Engineer: The target is hydroxymyristoyl-ACP dehydratase from Desulfosarcina: MWYEMKIRTMPDSTDRVAEATIAPDSPWFDGHFPNQPVLPGIAQLEMVFDLIRRYASRPLRIAEVSRVRFKRMIVPEDRVTIVATPRPANANVYTFRLEKADGLVTTGTMTVETTTEETDN

The starting binder is a nanobody: QVKLEESGGGLVQAGGSLRLSCAASGRTSSIDTMGWFRQTPGKERELVAAIELLFNRPHYADSVKGRFTISRDNAKSTVYLQMNSLKPEDTAVYYCAAFRLRVKQWYWGPGTQVTVSS

Predicted structure:
């Protein structure tokens, strides 16, 4: 199992919020790094994208990721909160952050777009 | 196939500096992370520093934080390790390594000796 995600309902906000945990046997930790497991940056982006696309009515793809800053590591069994907020001027652009109990983990901006065909890579 | 060639090792006095280089050649487009591990006789290889290539995200072992800096040259598929404030306990064979996340496999260079005299 790669990870588990649980959506948190936010009735007073445009934020999309989820809780995620990544088990020690997650394939993301294989080889990254020996005796020092750290969740890869790309895995964090996949979790953000999974949150964003959860309620999409059409297939999405990542068009751009920018302004990514990694501040803390995610290690096995960390509980991580993922927050994605659509920009008012362009709902395809999301600011995002990942947090855990001791603080901010990662921030960035993710732009998504509707796919025109069956490209699901 | 990925080939890694290290350079820059040698003998240096404590407190000194060395810069290691690693050039990757071959099928480099699928490499996700490059970095450096080190090994002393009788011990397992340990991570020193790694850089995730997509966003140049560095990782450091606690024992080298603040002293070592990993960086890369995107145009040349080359990764550098600047080692400052060297200590005798940094003495080891340093291996350049490349990781492909898709297949969970590390590729290793031949290693370069770093010796720090007191």
């Amino acid at each position: 199992m790669w990870y588990e995600m649980k959506i948190r309902t936010m009735p007073d906000s445009t934020d999309r919020v989820a809780e995620a945990t990544i088990a020690p046997d997650s394939p993301w930790f294989d080889g990254h790094f020996p005796n020092q497991p750290v969740l890869p940056g790309i895995a964090q982006l996949e979790m953000v994208f999974d949150l964003i696309r959860r309620y999409a009515s059409r297939p999405l793809r990542i068009a751009e990721v920018s302004r990514v800053r990694f501040k803390r590591m995610i290690v096995p069994e960390d509980r991580v909160t993922i927050v994605a907020t659509p920009r008012p001027a362009n709902a395809n652009v999301y600011t995002f952050r990942l947090e855990k109990a001791d603080g901010l983990v990662t921030t960035g901006t993710m732009t998504v777009e509707t796919t025109t065909e069956e490209t699901d890579n | 196939q990925v080939k890694l060639e290290e350079s820059g090792g040698g003998l240096v006095q404590a407190g000194g500096s060395l810069r290691l280089s690693c050039a990757a050649s071959g099928r480099t487009s699928s490499i996700d992370t490059m970095g450096w591990f080190r090994q002393t006789p009788g011990k397992e290889r340990e991570l020193v520093a790694a850089i995730e290539l997509l966003f140049n995200r560095p990782h450091y072992a606690d024992s080298v934080k603040g002293r070592f800096t990993i960086s890369r040259d995107n145009a040349k598929s080359t990764v550098y390790l600047q080692m400052n404030s060297l200590k005798p306990e940094d003495t080891a064979v340093y291996y350049c390594a490349a990781f492909r996340l898709r297949v969970k496999q590390w590729y290793w260079g031949p290693g370069t000796q770093v010796t720090v005299s007191s």

How does it sit, numbering each chain sequentially?

Analyst: The structures and binding outcomes here are predictions, with no measurements behind them. In CDR2, Phe55 lies against target Leu45, Val65, Val68 and Phe70, while Glu52 and Arg57 hydrogen-bond to the target backbone. Binder Thr33, Leu47, Ala50 and His59 surround target Phe33, and CDR3 meets target Pro27 and the loop from Asp30 to Phe33.

Engineer: Binder Glu52 touches target His32 and Pro40 and bonds to Gly41; binder Arg57 bonds to target Leu39 and touches Phe70. How does binding shift, if at all, with E52D and R57A?

Analyst: It shifts downward in the prediction. Aspartate keeps the Gly41 bond but loses the packing, and alanine keeps only Phe70. Shorter reach probably hurts, though either change could be responsible.

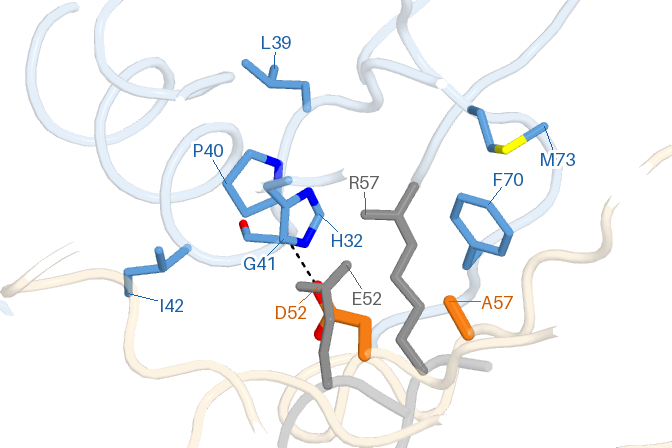
E52D and R57A near target Leu39, Gly41 and Phe70, with old side chains gray, new ones orange and target residues blue. In every panel, a dashed line is a polar contact in that particular model; the text counts only contacts that most of the models share.

Engineer: Back at the start, binder Arg57 meets target Leu39 and Phe70, and binder Phe99 rests on target Gly31 and His32. Any penalty from R57Y with F99L?

Analyst: None predicted, and no bonus either, so neither is kept. Tyrosine contacts target Gly41 and Phe70, and leucine retains His32. New packing may offset the lost backbone bond.

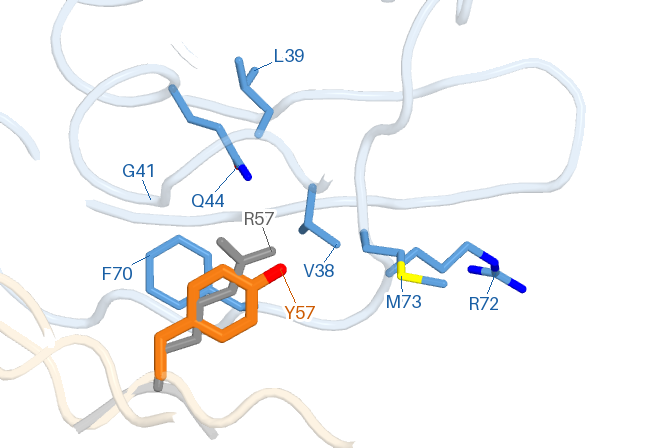
R57Y beside target Leu39, Gly41 and Phe70.

Engineer: Binder Phe55 covers the hydrophobic patch, and Trp106 bonds to target Gly31 and touches Phe33. Does the design with F55Y and W106L bind more tightly?

Analyst: No, it is predicted to bind far less tightly. No reliable placement emerges, so contacts cannot explain it. Burying a hydroxyl and removing the indole's hydrogen bond are both plausible costs.

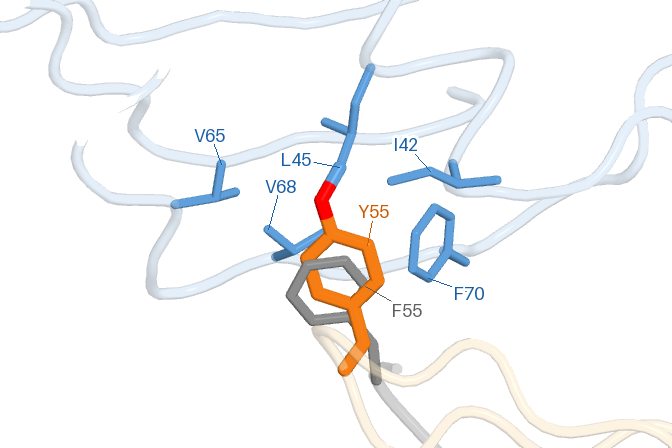
F55Y among target Leu45, Val65, Val68 and Phe70.

Engineer: Binder Leu54 only grazes target Ile42 and Leu45, and binder Arg57 still holds target Leu39. Is binding enhanced by L54M with R57Y?

Analyst: Yes, predicted binding is enhanced, and this becomes the working design. Methionine settles against target Ile42, tyrosine meets Gly41 and Phe70, and binder Glu52 gains a bond to target His32. Flexible methionine may fit this hydrophobic surface better, although it is never changed alone.

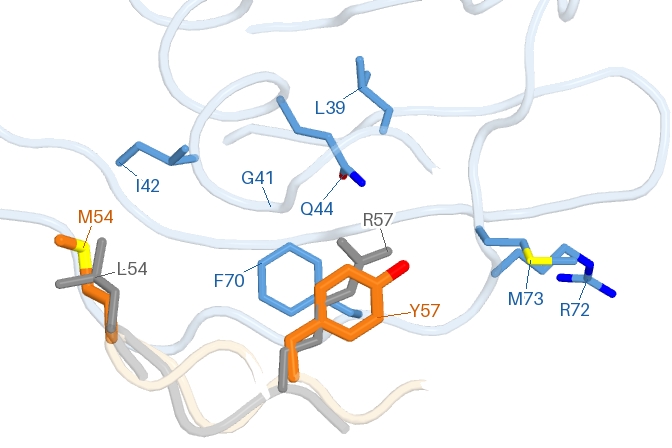
L54M and R57Y near target Gly41, Ile42 and Phe70.

Engineer: Binder Glu52 now bonds to target His32 and Gly41. Binder Phe55 covers its patch, and Phe99 touches target Gly31 and His32. Characterise the effect of E52L, F55Y and F99L.

Analyst: Very unfavourable: modelled binding suffers badly, with no dependable pose to inspect. Leucine cannot make glutamate's side-chain hydrogen bonds, which may contribute.

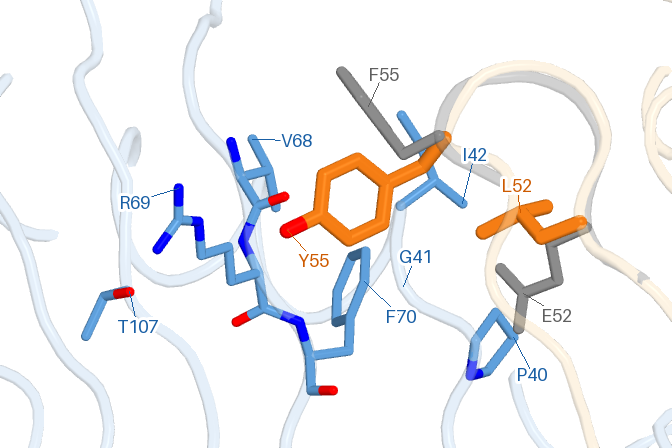
E52L and F55Y laid onto the earlier pose, near target Gly41, Val68 and Phe70.

Engineer: How does binding shift with F55H and F99I, replacing the rings on the hydrophobic patch and on target Gly31 and His32?

Analyst: Downward, as computed. Histidine loses target Val68, isoleucine only brushes Gly31, and binder Trp106 loses its backbone bond. Binder Arg102 gains a salt bridge to target Glu46, apparently not enough to compensate. A smaller, more polar ring probably suits the patch less.

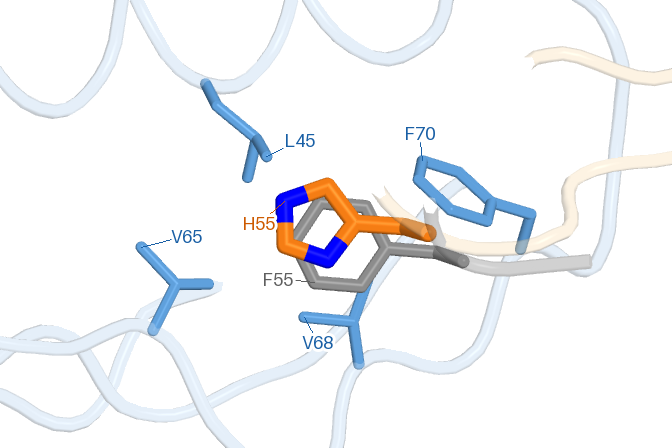
F55H against target Leu45, Val65, Val68 and Phe70.

Engineer: Any penalty from E52L and F55M, which replace the glutamate bonded to target His32 and Gly41 and the ring on the patch?

Analyst: Yes, a large predicted penalty. The binder moves, putting leucine against target His32, Phe33 and Val38, and methionine against Pro40, Gly41, Phe70 and Met73. Hydrophobicity alone seems a poor substitute for directional bonds and a fitted ring.

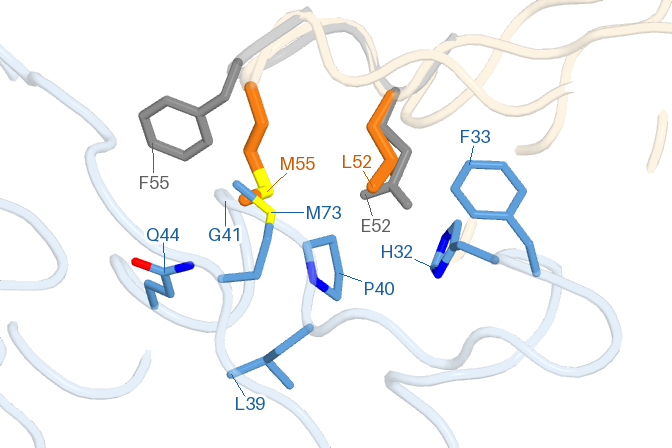
E52L and F55M near target His32, Phe33 and Pro40, with the old binder laid onto the new pose.

Engineer: Binder Lys104 bonds to the backbone of target Pro27 and touches Asp30, while binder Glu52 holds target His32 and Gly41. Do E52P and K104M give tighter binding?

Analyst: No, far weaker binding is expected, and the placement is uncertain. Both changes remove hydrogen-bonding side chains, and proline may also distort CDR2.

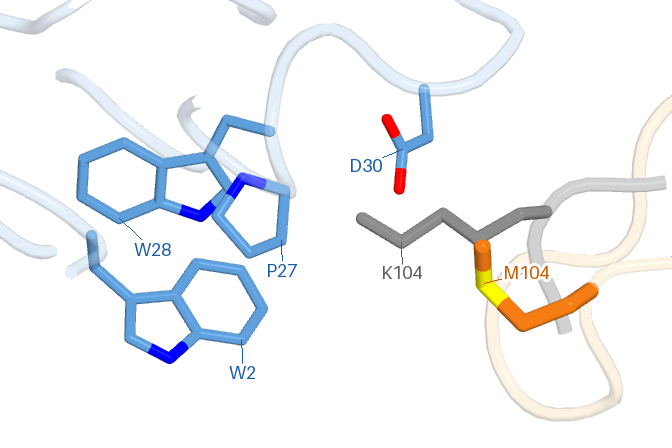
K104M laid onto the earlier pose, near target Pro27 and Asp30.

Engineer: Is binding enhanced by K104S and W106S, shortening that lysine and the tryptophan on target Gly31 and Phe33?

Analyst: No, it is sharply diminished in the prediction. Binder Ser104 still touches target Asp30 but loses the Pro27 bond, and binder Ser106 makes no lasting contact. Serine is probably too short to grip this stretch.

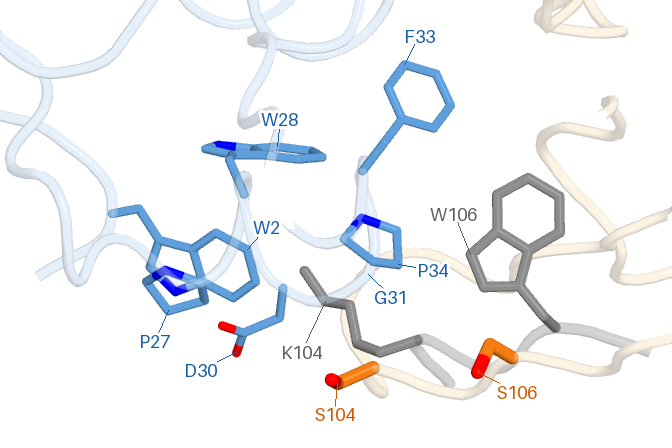
K104S and W106S beside target Pro27, Asp30, Gly31 and Phe33.

Engineer: Binder Phe55 sits on the patch, Tyr57 on target Gly41 and Phe70, and Phe99 on target Gly31 and His32. Characterise F55K, Y57F and F99W together.

Analyst: Strongly unfavourable for computed binding. The binder repositions, and lysine merely skims target Leu45 and Val65. The new phenylalanine meets target Gly41, Val68 and Phe70, and tryptophan meets Asp30 and Gly31. A charge on the hydrophobic patch is a likely cost.

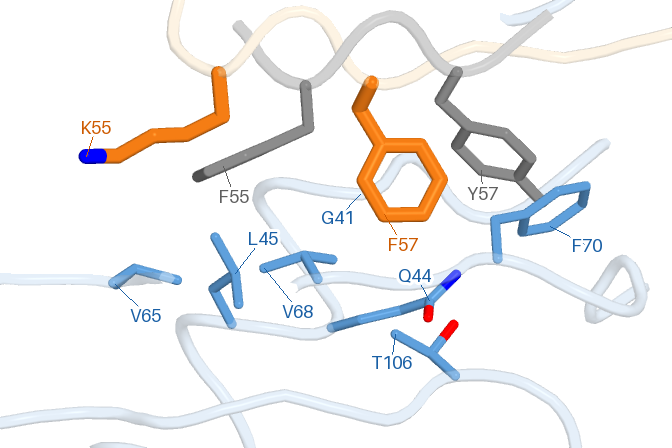
F55K and Y57F near target Leu45, Val68 and Phe70.

Engineer: Binder Ala50 touches target Phe33, Phe99 lies on target Gly31 and His32, and Leu101 grazes target Pro40 and Ile42. How does binding shift with A50V, F99Y and L101P?

Analyst: Steeply downward, by prediction. Valine keeps Phe33 and tyrosine adds a bond to the backbone of target Asp30, but proline has no stable contact. Binder Glu52 loses its bond to target His32. Proline may reshape CDR3, or valine may crowd the interface; an added hydrogen bond guarantees nothing.

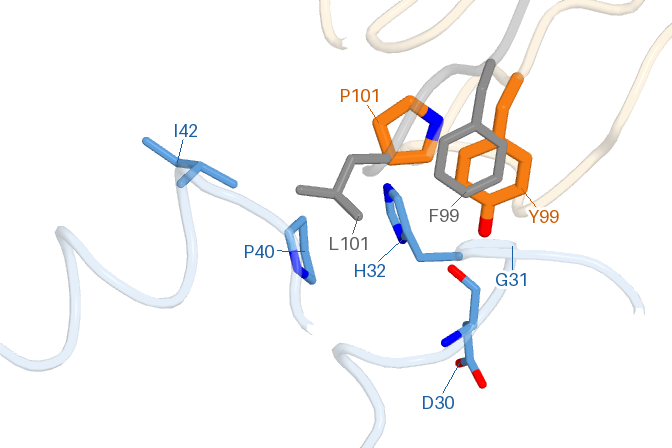
F99Y and L101P near target Asp30, His32 and Pro40.

Engineer: Binder Tyr57 touches target Gly41 and Phe70, Val103 has no regular partner, and Trp106 holds target Gly31 and Phe33. Any penalty from Y57R, V103L and W106Y?

Analyst: None; it's a predicted bonus, and all three enter the working design. Arginine restores the bond to target Leu39, tyrosine keeps the Gly31 bond and reaches Pro34, and leucine stays unengaged. Binder Phe55 trades target Val65 for Gly41 and Ile42. Having both backbone bonds may help, but no single change can take the credit.

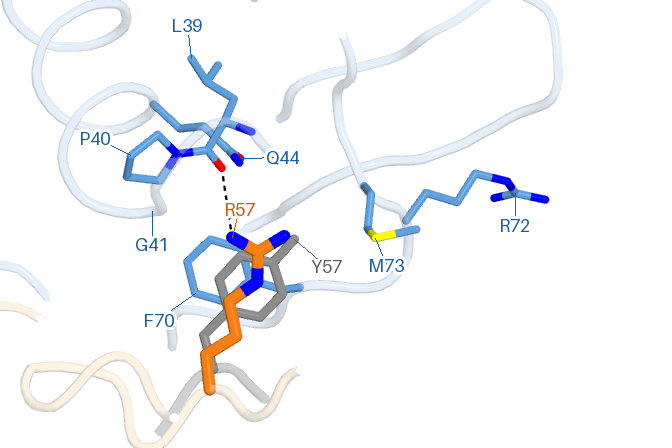
Y57R beside target Leu39, Gly41 and Phe70.

Engineer: Binder Thr28 and Ile31, in CDR1, make no persistent contact. Do T28I and I31T tighten binding?

Analyst: No, modelled binding is about as tight, and they are not kept. The new residues also stay clear of the target, which probably explains it.

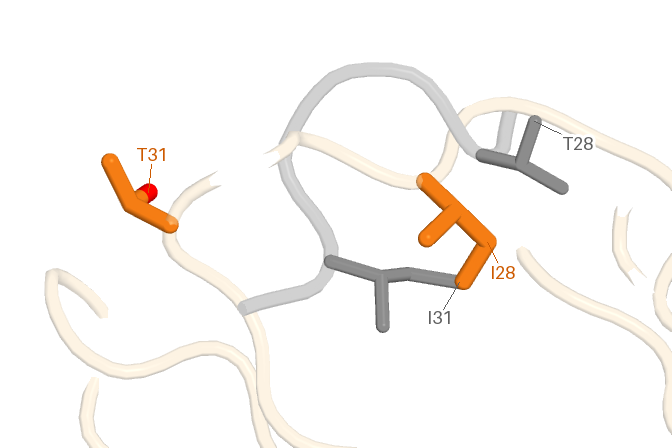
T28I and I31T with the old binder laid onto the new pose and no target residue close enough to draw.

Engineer: Binder Leu101 now rests on target Trp28, His32 and Pro40, and Arg57 bonds to target Leu39. Is binding enhanced by R57V with L101T?

Analyst: No, predicted binding is greatly diminished. Valine retains only target Phe70, and threonine only Trp28. Binder Phe55 also slips off target Gly41 and Ile42. Both shorter side chains appear to lack the necessary reach.

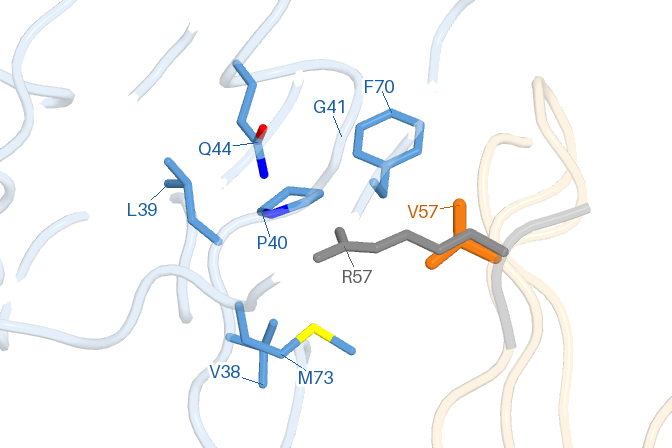
R57V near target Val38, Leu39 and Phe70.

Engineer: Binder Asn56 has no consistent contact, and Phe99 still covers target Gly31 and His32. Characterise N56D with F99D.

Analyst: Favourable: computed binding improves, and both join the working design. Binder Asp56 stays free, and Asp99 hardly reaches the target. Binder Asp32 and Leu101 gain target Ile42, and Thr33 gains target His32, while bonds to target Pro27 and Gly31 disappear. Removing the ring may let neighbours settle closer, but the contacts don't clearly explain the gain.

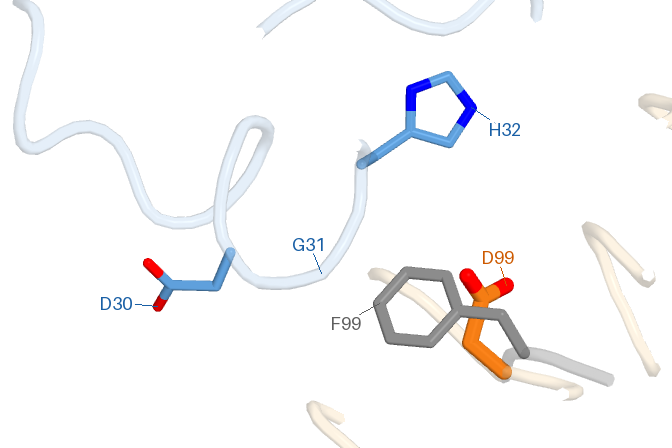
F99D beside target Asp30, Gly31 and His32.

Engineer: Binder Arg102 now lies against target Trp2 and Trp28 and pairs with Glu46, while binder Arg57 holds target Leu39. How does binding shift with R57V and R102D?

Analyst: Far downward in the prediction, leaving no trustworthy pose. Valine cannot supply arginine's hydrogen bond, and aspartate might repel target Glu46.

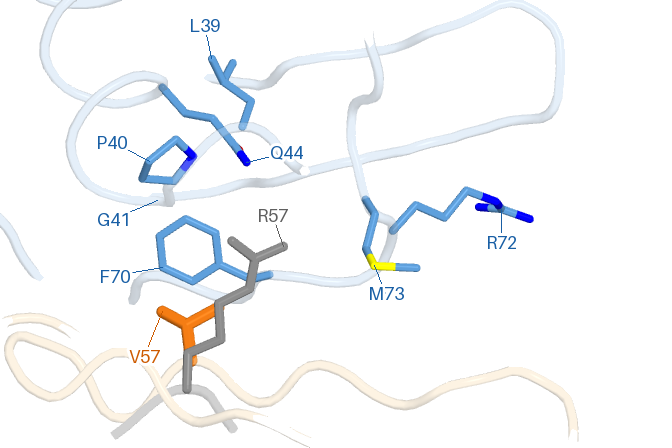
R57V near target Leu39, Phe70 and Arg72.

Engineer: Binder Glu52 meets target His32, Pro40 and Gly41, and Arg57 meets target Leu39 and Phe70. Any penalty from E52L with R57Y?

Analyst: Yes, a heavy predicted penalty, with no settled placement. Tyrosine is tolerated in earlier designs, so suspicion falls on losing glutamate, or on losing both backbone bonds together.

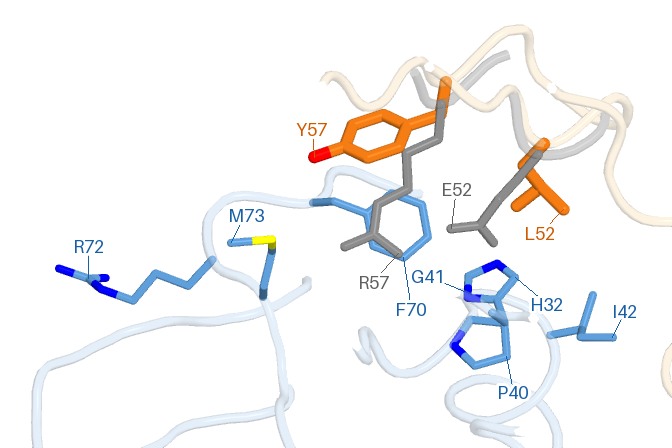
E52L and R57Y laid onto the earlier pose, near target His32, Gly41 and Phe70.

Engineer: Which design comes out best overall?

Analyst: The one carrying L54M, N56D, F99D, V103L and W106Y, with Arg57 restored. It is predicted to bind far better than the start, through a confidently modelled interface: QVKLEESGGGLVQAGGSLRLSCAASGRTSSIDTMGWFRQTPGKERELVAAIELMFDRPHYADSVKGRFTISRDNAKSTVYLQMNSLKPEDTAVYYCAADRLRLKQYYWGPGTQVTVSS

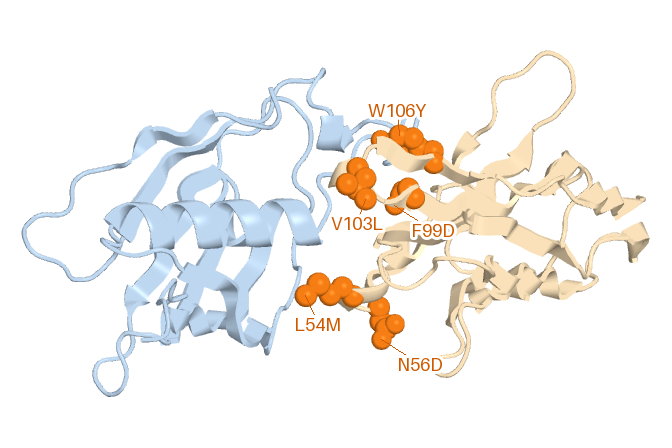
The final complex, with the target pale blue, the binder pale orange and side chains that differ from the start as orange spheres.

Engineer: What does this target want from a binder?

Analyst: The predictions favour a CDR2 that combines hydrophobic packing with bonds to the target backbone. That means phenylalanine at 55 on the patch around target Leu45 and Phe70, methionine at 54 against target Ile42, and glutamate at 52 reaching target Gly41. At 57, arginine bonds to target Leu39, though tyrosine is tolerated.

In CDR3, they favour leucine at 101 for packing, arginine at 102 opposite target Glu46, lysine at 104, and an aromatic hydrogen-bond donor at 106. Position 99 needs no ring. Binder Thr33, Leu47, Ala50 and His59 remain around target Phe33.

Because the changes come in groups, individual preferences are inferences. Still, predicted binding falls in every design that replaces binder Glu52 or Phe55, puts a small side chain at 57, removes the ring at 106, or reverses the charge at 102, so those are the changes to avoid.